Shaping an antibody against a plasmid stabilization protein

A phenylalanine on a short helical turn marks one side of the site studied here, beside a run of strands mixing greasy and charged side chains. The target is a plasmid stabilization protein, or possibly one domain of it, from the Patescibacteria group.

Target: MSWRVFVASSATKFVQRLPRKDATRIKFVLEKELSRDPYAGDIKKLAGEDNVWRRRVGSYRIFFEVYPVFQEVRVFDIERRGSNTY

Starting antibody Fv: VH: EVQLLESGGGLVQPGGSLRLSCAASGFTIGDSVMSWVRQAPGKGLEWVSTIPAGSDSTYDAESVKGRFTISRDNSKNTLYLQMNSLRAEDTAVYYCAKEPDLQRVGKTPEEDAPWGQGTLVTVSS VL: QSALTQPRSVSGSPGQSVTISCTGTRSLARILAFASWYQQHPGKAPKVIIYDLDRRPSGVPDRFSGSKSGNTASLTISGLQAEDEADYYCSARHLTKLLFGGGTKVTVL

Structure prediction before any mutation:
């Protein structure tokens, strides 16, 4: 059974600003891969967090929380790996 | 038009029971995350109970767990709250509410997140 | 009491901007990316004015805006008007629980 995938408004805007090839790849991961199995792929559970994960996609990282009781995946941040906005 | 209308409130003694109803129109409650939220006189909003879309699982605030039961009848498009073992601290206006939709990938979000006008429950000796 | 902390009140003069904070613990930063804001006038039901952090439902003026920094979500009301005097609540779902802030009274001077 597929998972409903939701993406925070800020993360959606980040993807919209990306080069077309990168945006297409990330959109495919969000629409097809996470909805099929959020635990697949190059993922890592974040320390100290309950059911919060990071998925690597090329030079990008997708941060999400899995809500099994609602069968939802909530993507709360997407960032470029090694990007520093400090 | 999207609407929620609560009914069933009233005056009840401690230890008593009430059943609240919330009739929905303009959308299907079975496809929505629905909640009861209450507000004691002069106080803020307090979550009471939630029933997810497409599921019979329910989740209750600790203060009402074991005493209150949220349910719905999809054929009547109506949400219920069965309240048992009522206490003075349960005195409040009770709202039914549809949780706002989040941006689902590949979909246009539904903007409607209605609340009913509320029904008053008073628990007093 | 509330895992989401709001100031008790804020005030501003007509035409000014006011900002209401909604602060959670560090672990709540992620759920605040989806925060909602509710407006409640006296004797009325709450009404959603912001959802998904920064989206406005139809009919909500664009002088209402939402934002987030770390574990703090903010509602900003620019061009403050008399009808904006109301109570405002932030909200976000954490796991199975629906959280509400304690509410902020906005006073228009």
């Amino acid at each position: 059974m597929s998972w409903r995938v939701f993406v925070a408004s800020s993360a959606t805007k980040f993807v919209q600003r990306l080069p077309r090839k990168d945006a297409t790849r990330i959109k495919f991961v969000l629409e097809k891969e996470l909805s099929r199995d959020p635990y697949a792929g190059d993922i890592k559970k974040l320390a100290g967090e309950d059911n919060v994960w990071r998925r690597r996609v090329g030079s990008y990282r997708i941060f999400f929380e899995v809500y099994p009781v609602f069968q939802e995946v909530r993507v709360f941040d997407i960032e470029r790996r090694g990007s520093n906005t400090y | 038009e999207v609407q929620l209308l609560e009914s069933g409130g009233g005056l009840v003694q401690p230890g008593g029971s009430l059943r609240l109803s919330c009739a929905a129109s303009g959308f299907t409650i079975g496809d929505s995350v629905m909640s009861w939220v209450r507000q004691a006189p002069g106080k803020g909003l307090e979550w009471v109970s939630t029933i997810p879309a497409g599921s019979d699982s329910t989740y209750d605030a600790e203060s009402v767990k074991g005493r209150f039961t949220i349910s719905r009848d999809n054929s009547k498009n109506t949400l219920y709250l069965q309240m048992n073992s009522l206490r003075a601290e349960d005195t409040a206006v009770y709202y039914c509410a549809k949780e706002p939709d989040l941006q689902r990938v590949g979909k246009t979000p539904e903007e409607d997140a209605p609340w009913g006008q509320g029904t008053l429950v008073t628990v007093s000796s | 009491q509330s895992a989401l902390t709001q100031p008790r009140s804020v005030s501003g003069s007509p035409g000014q901007s006011v900002t209401i904070s909604c602060t959670g613990t560090r672990s709540l930063a992620r759920i605040l990316a989806f925060a909602s804001w509710y407006q409640q006038h006296p004797g009325k039901a709450p009404k959603v004015i912001i959802y998904d952090l920064d989206r406005r439902p139809s009919g909500v003026p664009d002088r209402f805006s939402g934002s987030k920094s770390g574990n703090t979500a903010s509602l900003t009301i620019s061009g403050l008007q008399a009808e904006d005097e109301a109570d405002y609540y932030c909200s976000a779902r954490h796991l199975t629980k629906l959280l509400f802030g304690g509410g902020t009274k906005v006073t228009v001077l």

Numbering runs sequentially along each chain. Binder residues carry VH or VL; all others belong to the target. Each design is compared with the incumbent, the best so far. All structures and outcomes are model predictions, untested by experiment.

Problem. Could VL F34A cost the binder some of its grip?

Solution. Yes, the predicted grip loosens greatly. VL Phe34 lies against Ala8, Arg74 and Phe76, and with alanine no reliable pose emerges. A methyl group probably cannot fill the ring's space.

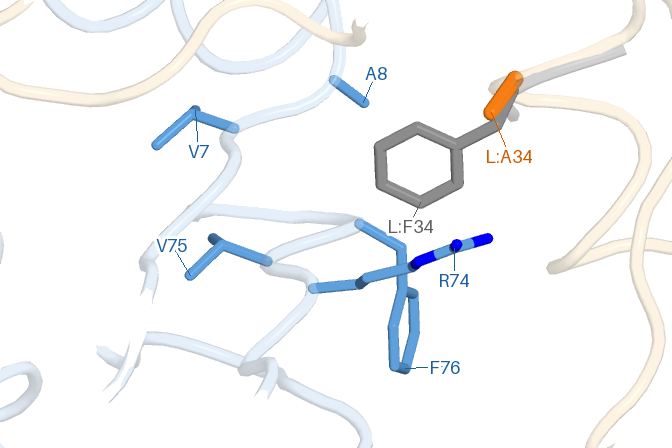
VL F34A near Ala8, Arg74 and Phe76, with the old side chain gray, the new one orange and target residues blue. Each close-up shows one of several predicted models, with close polar atoms joined by dashes; the text counts only contacts that most of the models share.

Problem. Does VL R30L/D54Y improve affinity?

Solution. No, predicted affinity drops sharply. VL Arg30 forms salt bridges with Glu49 and Glu65, while VL Asp54 bonds to Ser9 and pairs with Lys13. Both charges disappear and the complex cannot be placed confidently, so neither replacement can be blamed alone.

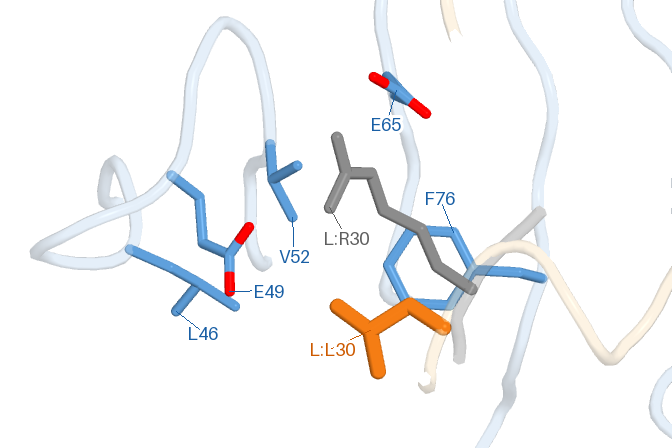
VL R30L near Glu49, Val52, Glu65 and Phe76.

Problem. Would VL F34H be a gain or a loss?

Solution. A large predicted loss, again without a trustworthy pose. Histidine keeps a ring, but a smaller, more polar one. Taken with alanine, this suggests the patch around Phe76 needs hydrophobic bulk.

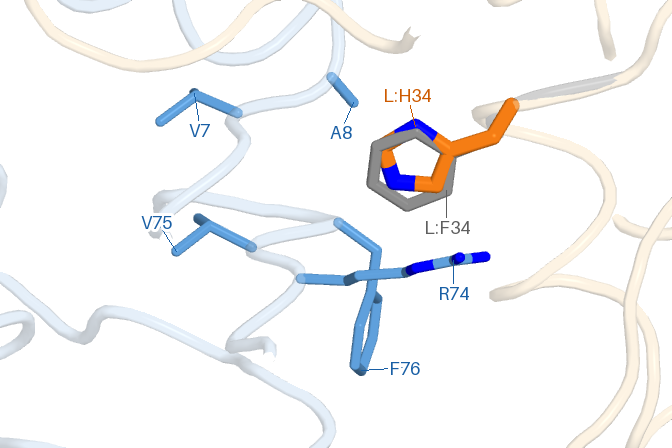
VL F34H near Ala8, Arg74 and Phe76.

Problem. Does VH R104E bind more tightly or more loosely than the incumbent?

Solution. More tightly, the model predicts. VH Arg104 rests against Phe6 and the like-charged Arg4. Glutamate keeps both contacts and adds a salt bridge to Arg4, plausibly turning repulsion into attraction. This design becomes the incumbent.

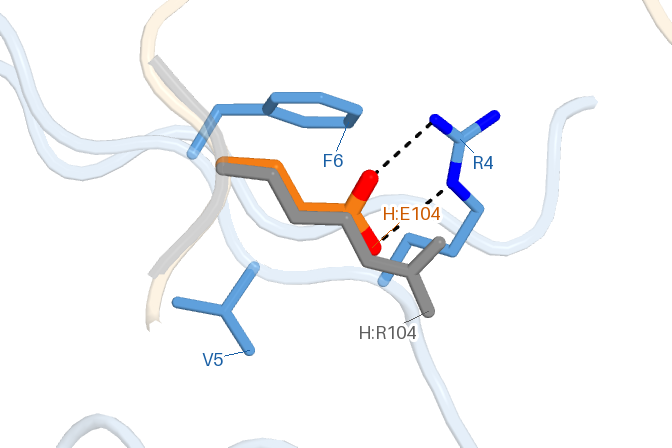
VH R104E beside Arg4 and Phe6.

Problem. Could VH P52K weaken the binder's hold?

Solution. No, the predicted hold tightens, and the replacement is carried forward. Lysine leans on Phe70 as proline does, while VH Tyr59 loses touch with Val69. These contacts do not explain the gain.

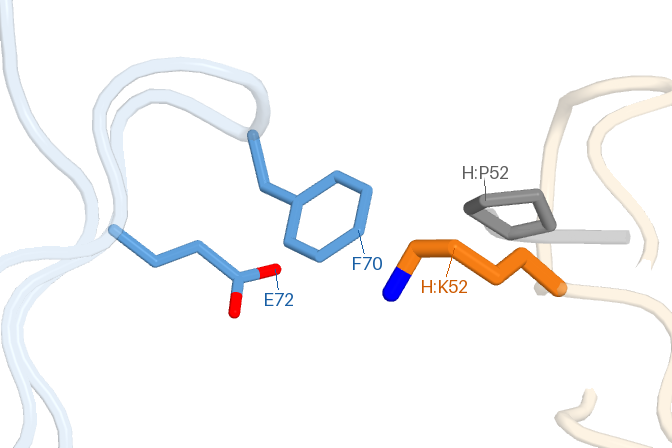
VH P52K near Phe70 and Glu72.

Problem. Is affinity improved by VH K52P/VL L95Q?

Solution. Yes, predicted affinity improves, giving a new incumbent. VH Pro52 returns to Phe70, joined by VH Val33 and VH Thr50. Where VL Leu95 only grazes Glu65 and Tyr67, glutamine hydrogen-bonds to Asp50 and sits against it. Only VL L95Q separates this design from the earlier VH R104E design, so glutamine appears useful, probably as a polar partner for that loop.

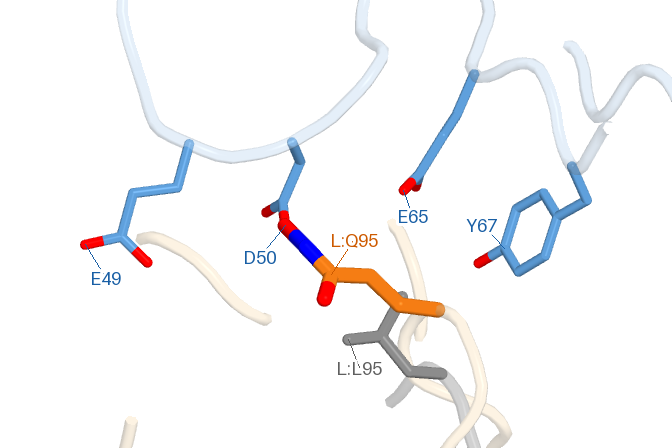
VL L95Q near Asp50, Glu65 and Tyr67.

Problem. Would VH L102V help or hurt binding?

Solution. It is predicted to hurt badly. VH Leu102 spans Phe6 and Arg74, whereas the shorter valine reaches only Phe6. VL Phe34 also slips off Phe6 and Val7. Reach seems to matter here.

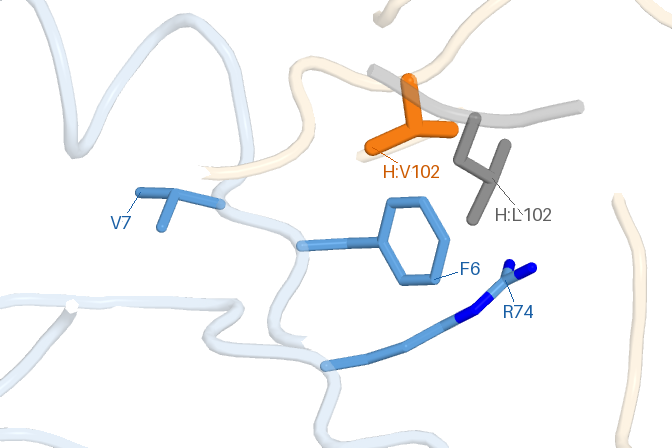
VH L102V near Phe6 and Arg74.

Problem. Does VL R93Y make binding tighter or looser?

Solution. Looser, in the prediction. VL Arg93 makes a backbone-mediated hydrogen bond with Tyr67 and lies on Phe70. Tyrosine does neither and merely brushes Arg74. VH Val33 and VH Thr50 also leave Phe70, suggesting that the packing around this ring unravels.

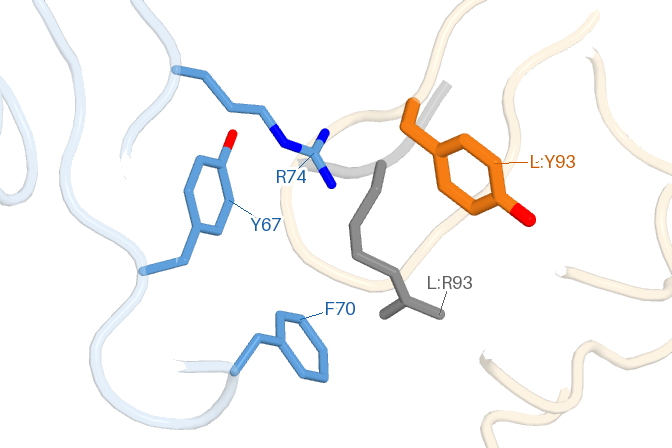
VL R93Y near Tyr67, Phe70 and Arg74.

Problem. Could VL Q95W cost the binder some grip?

Solution. Yes, the modelled grip loosens greatly. Tryptophan settles against Tyr67 and abandons Asp50, while two VH contacts with Phe70 vanish. Its bulky ring appears a poor substitute for glutamine's slim amide.

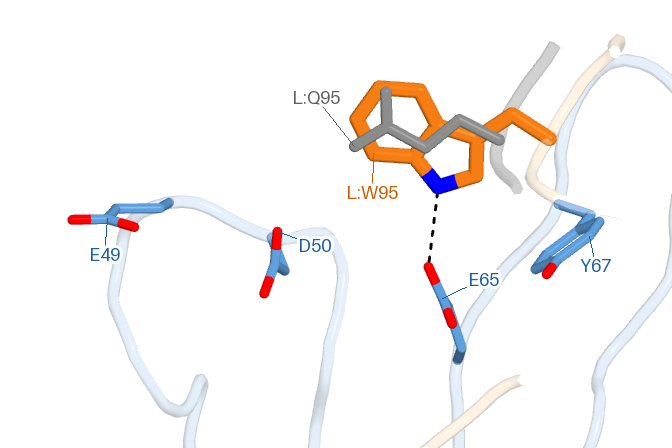
VL Q95W near Asp50, Glu65 and Tyr67.

Problem. Does VH V105P raise affinity?

Solution. No, predicted affinity is about steady, and the incumbent stays. Proline lacks the amide hydrogen of VH Val105, and the backbone bond to Val5 is lost. It nestles against Val7, Leu30 and Glu31, while VH Gln103 gains a backbone bond to Val7 and VH Asp101 a salt bridge to Arg4. These changes may offset one another.

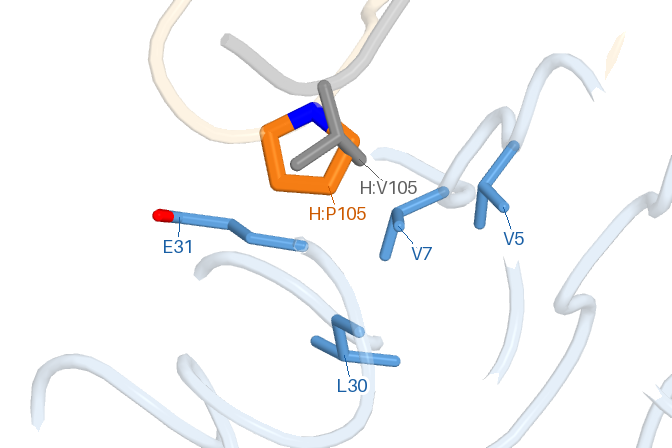
VH V105P near Val5, Val7, Leu30 and Glu31.

Problem. Would VH L102M/VL R30Y be a gain or a loss?

Solution. A predicted loss. Methionine preserves the contacts with Phe6 and Arg74. Tyrosine still covers Val52 and Phe76, but trades the Glu65 salt bridge for hydrogen bonds to Asp50 and Glu65. The missing charge could matter, though the two replacements cannot be separated.

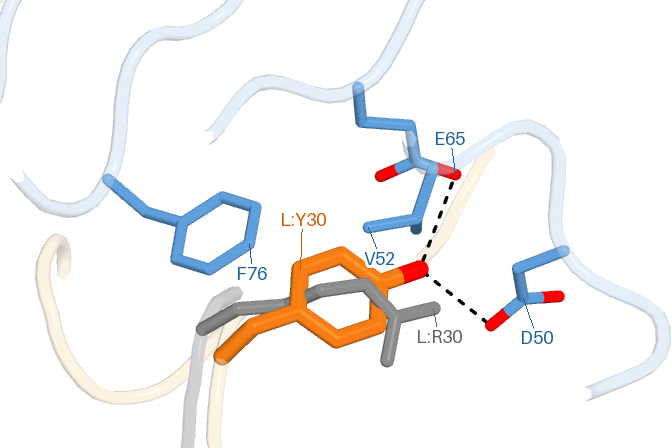
VL R30Y near Asp50, Val52, Glu65 and Phe76.

Problem. Does VL Q95D bind more tightly or more loosely than the incumbent?

Solution. More loosely, by the model. Aspartate gives up the bond to Asp50 and scarcely reaches Tyr67. A short, negative side chain is probably ill suited to such acidic surroundings.

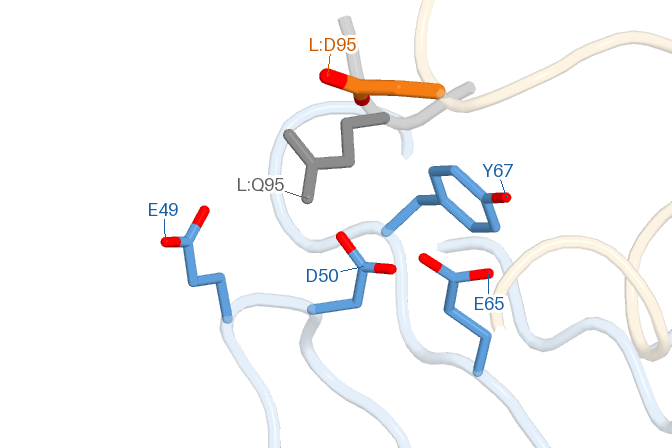
VL Q95D near Glu49, Asp50, Glu65 and Tyr67.

Problem. Could VL D54L loosen the binder's hold?

Solution. Yes, the computed hold weakens. Leucine touches Ser9, Ser10 and Lys13 but cannot make aspartate's hydrogen bond to Ser9. Although VL Asp52 picks up bonds to that serine, this polar spot seems to prefer a polar partner at VL position 54.

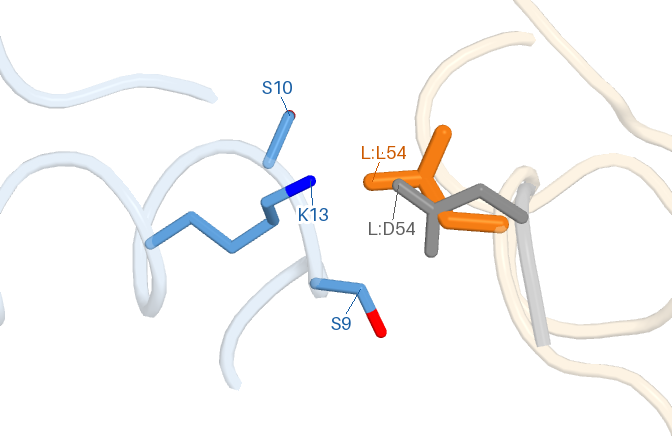
VL D54L near Ser9, Ser10 and Lys13, with the old binder laid onto the new pose.

Problem. Does VL Q95R improve affinity?

Solution. No, predicted affinity drops. Arginine bonds to the backbone of Asp50 and forms salt bridges with Asp50 and Glu65, which looks favorable. The local contacts do not explain the drop, though VL Phe34 does lose Phe6 and Val7.

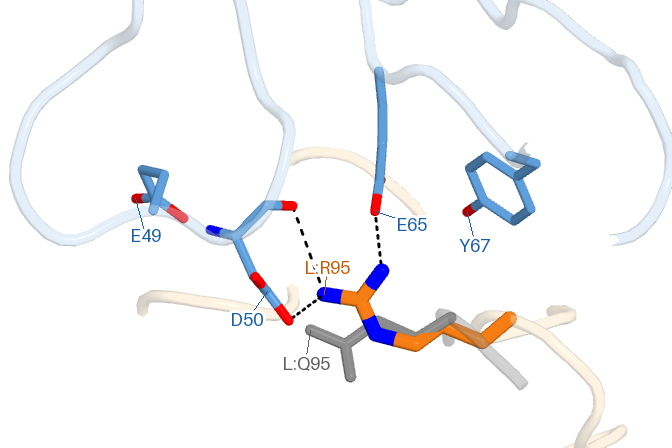
VL Q95R near Asp50 and Glu65.

Problem. Would VL I31N be a gain or a loss?

Solution. Neither, as modelled, so the incumbent stays. VL Ile31 hardly meets Glu65 and Tyr67, and asparagine hydrogen-bonds to both. The new bonds may only repay the cost of displacing water from these polar groups.

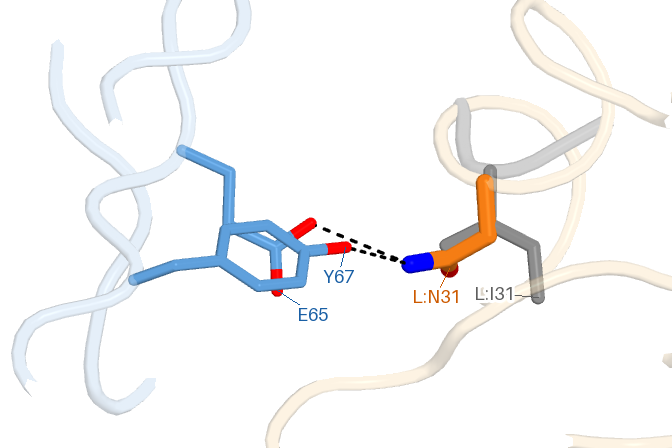
VL I31N beside Glu65 and Tyr67.

Problem. Does VH S55T/VL D54N bind more tightly or more loosely?

Solution. It is predicted to bind about as well, and is not adopted. Neither serine nor threonine at VH position 55 makes lasting contact. Asparagine keeps the hydrogen bond to Ser9, suggesting that this bond matters more than aspartate's charge.

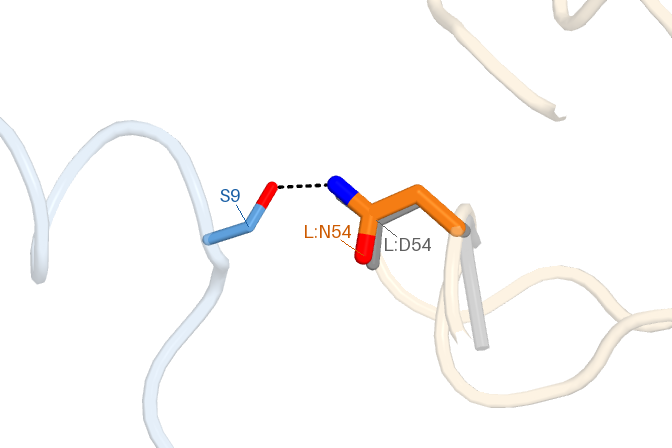
VL D54N beside Ser9.

Problem. Could VL Q95Y cost the binder some of its grip?

Solution. Yes, the predicted grip loosens. Tyrosine bonds to Glu65 and lies against Tyr67, but leaves Asp50, and VH Val33 and VH Thr50 leave Phe70. Glutamine's particular fit, neutral and bonded to Asp50, seems hard to replace.

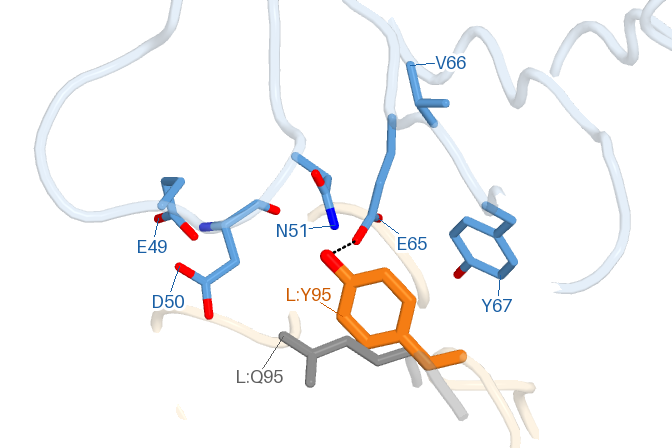
VL Q95Y near Asp50, Glu65 and Tyr67.

The best design overall carries VH R104E and VL L95Q, with VH Pro52 restored. It is predicted to bind far better than the start, with a confidently modelled interface.

Best design: VH: EVQLLESGGGLVQPGGSLRLSCAASGFTIGDSVMSWVRQAPGKGLEWVSTIPAGSDSTYDAESVKGRFTISRDNSKNTLYLQMNSLRAEDTAVYYCAKEPDLQEVGKTPEEDAPWGQGTLVTVSS VL: QSALTQPRSVSGSPGQSVTISCTGTRSLARILAFASWYQQHPGKAPKVIIYDLDRRPSGVPDRFSGSKSGNTASLTISGLQAEDEADYYCSARHQTKLLFGGGTKVTVL

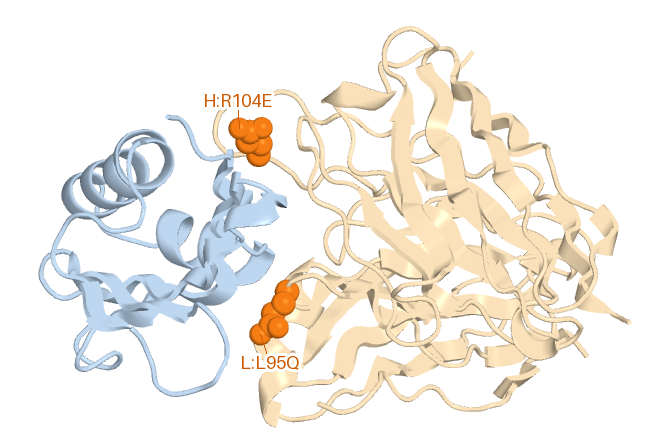
The whole complex, with the target pale blue, the binder pale orange and side chains that differ from the start as orange spheres.

What does this target want? The predictions favor a hydrophobic core, with a large nonpolar ring at VL 34 against Phe6, Arg74 and Phe76, and leucine at VH 102 reaching both Phe6 and Arg74. Around it they favor an acid at VH 104 facing Arg4, glutamine at VL 95 facing Asp50, and a small hydrogen-bonding side chain at VL 54 facing Ser9. Arginine is worth keeping at VL 93, which helps VH Val33, VH Thr50 and VH Pro52 enclose Phe70, and probably at VL 30 beside Glu65, though that one is never replaced alone.

The predictions disfavor shrinking the core residues, putting leucine at VL 54 or tyrosine at VL 93, and placing rings or charges at VL 95. VH 105 and VL 31 tolerate the replacements tried. Extra hydrogen bonds or salt bridges do not by themselves promise tighter predicted binding.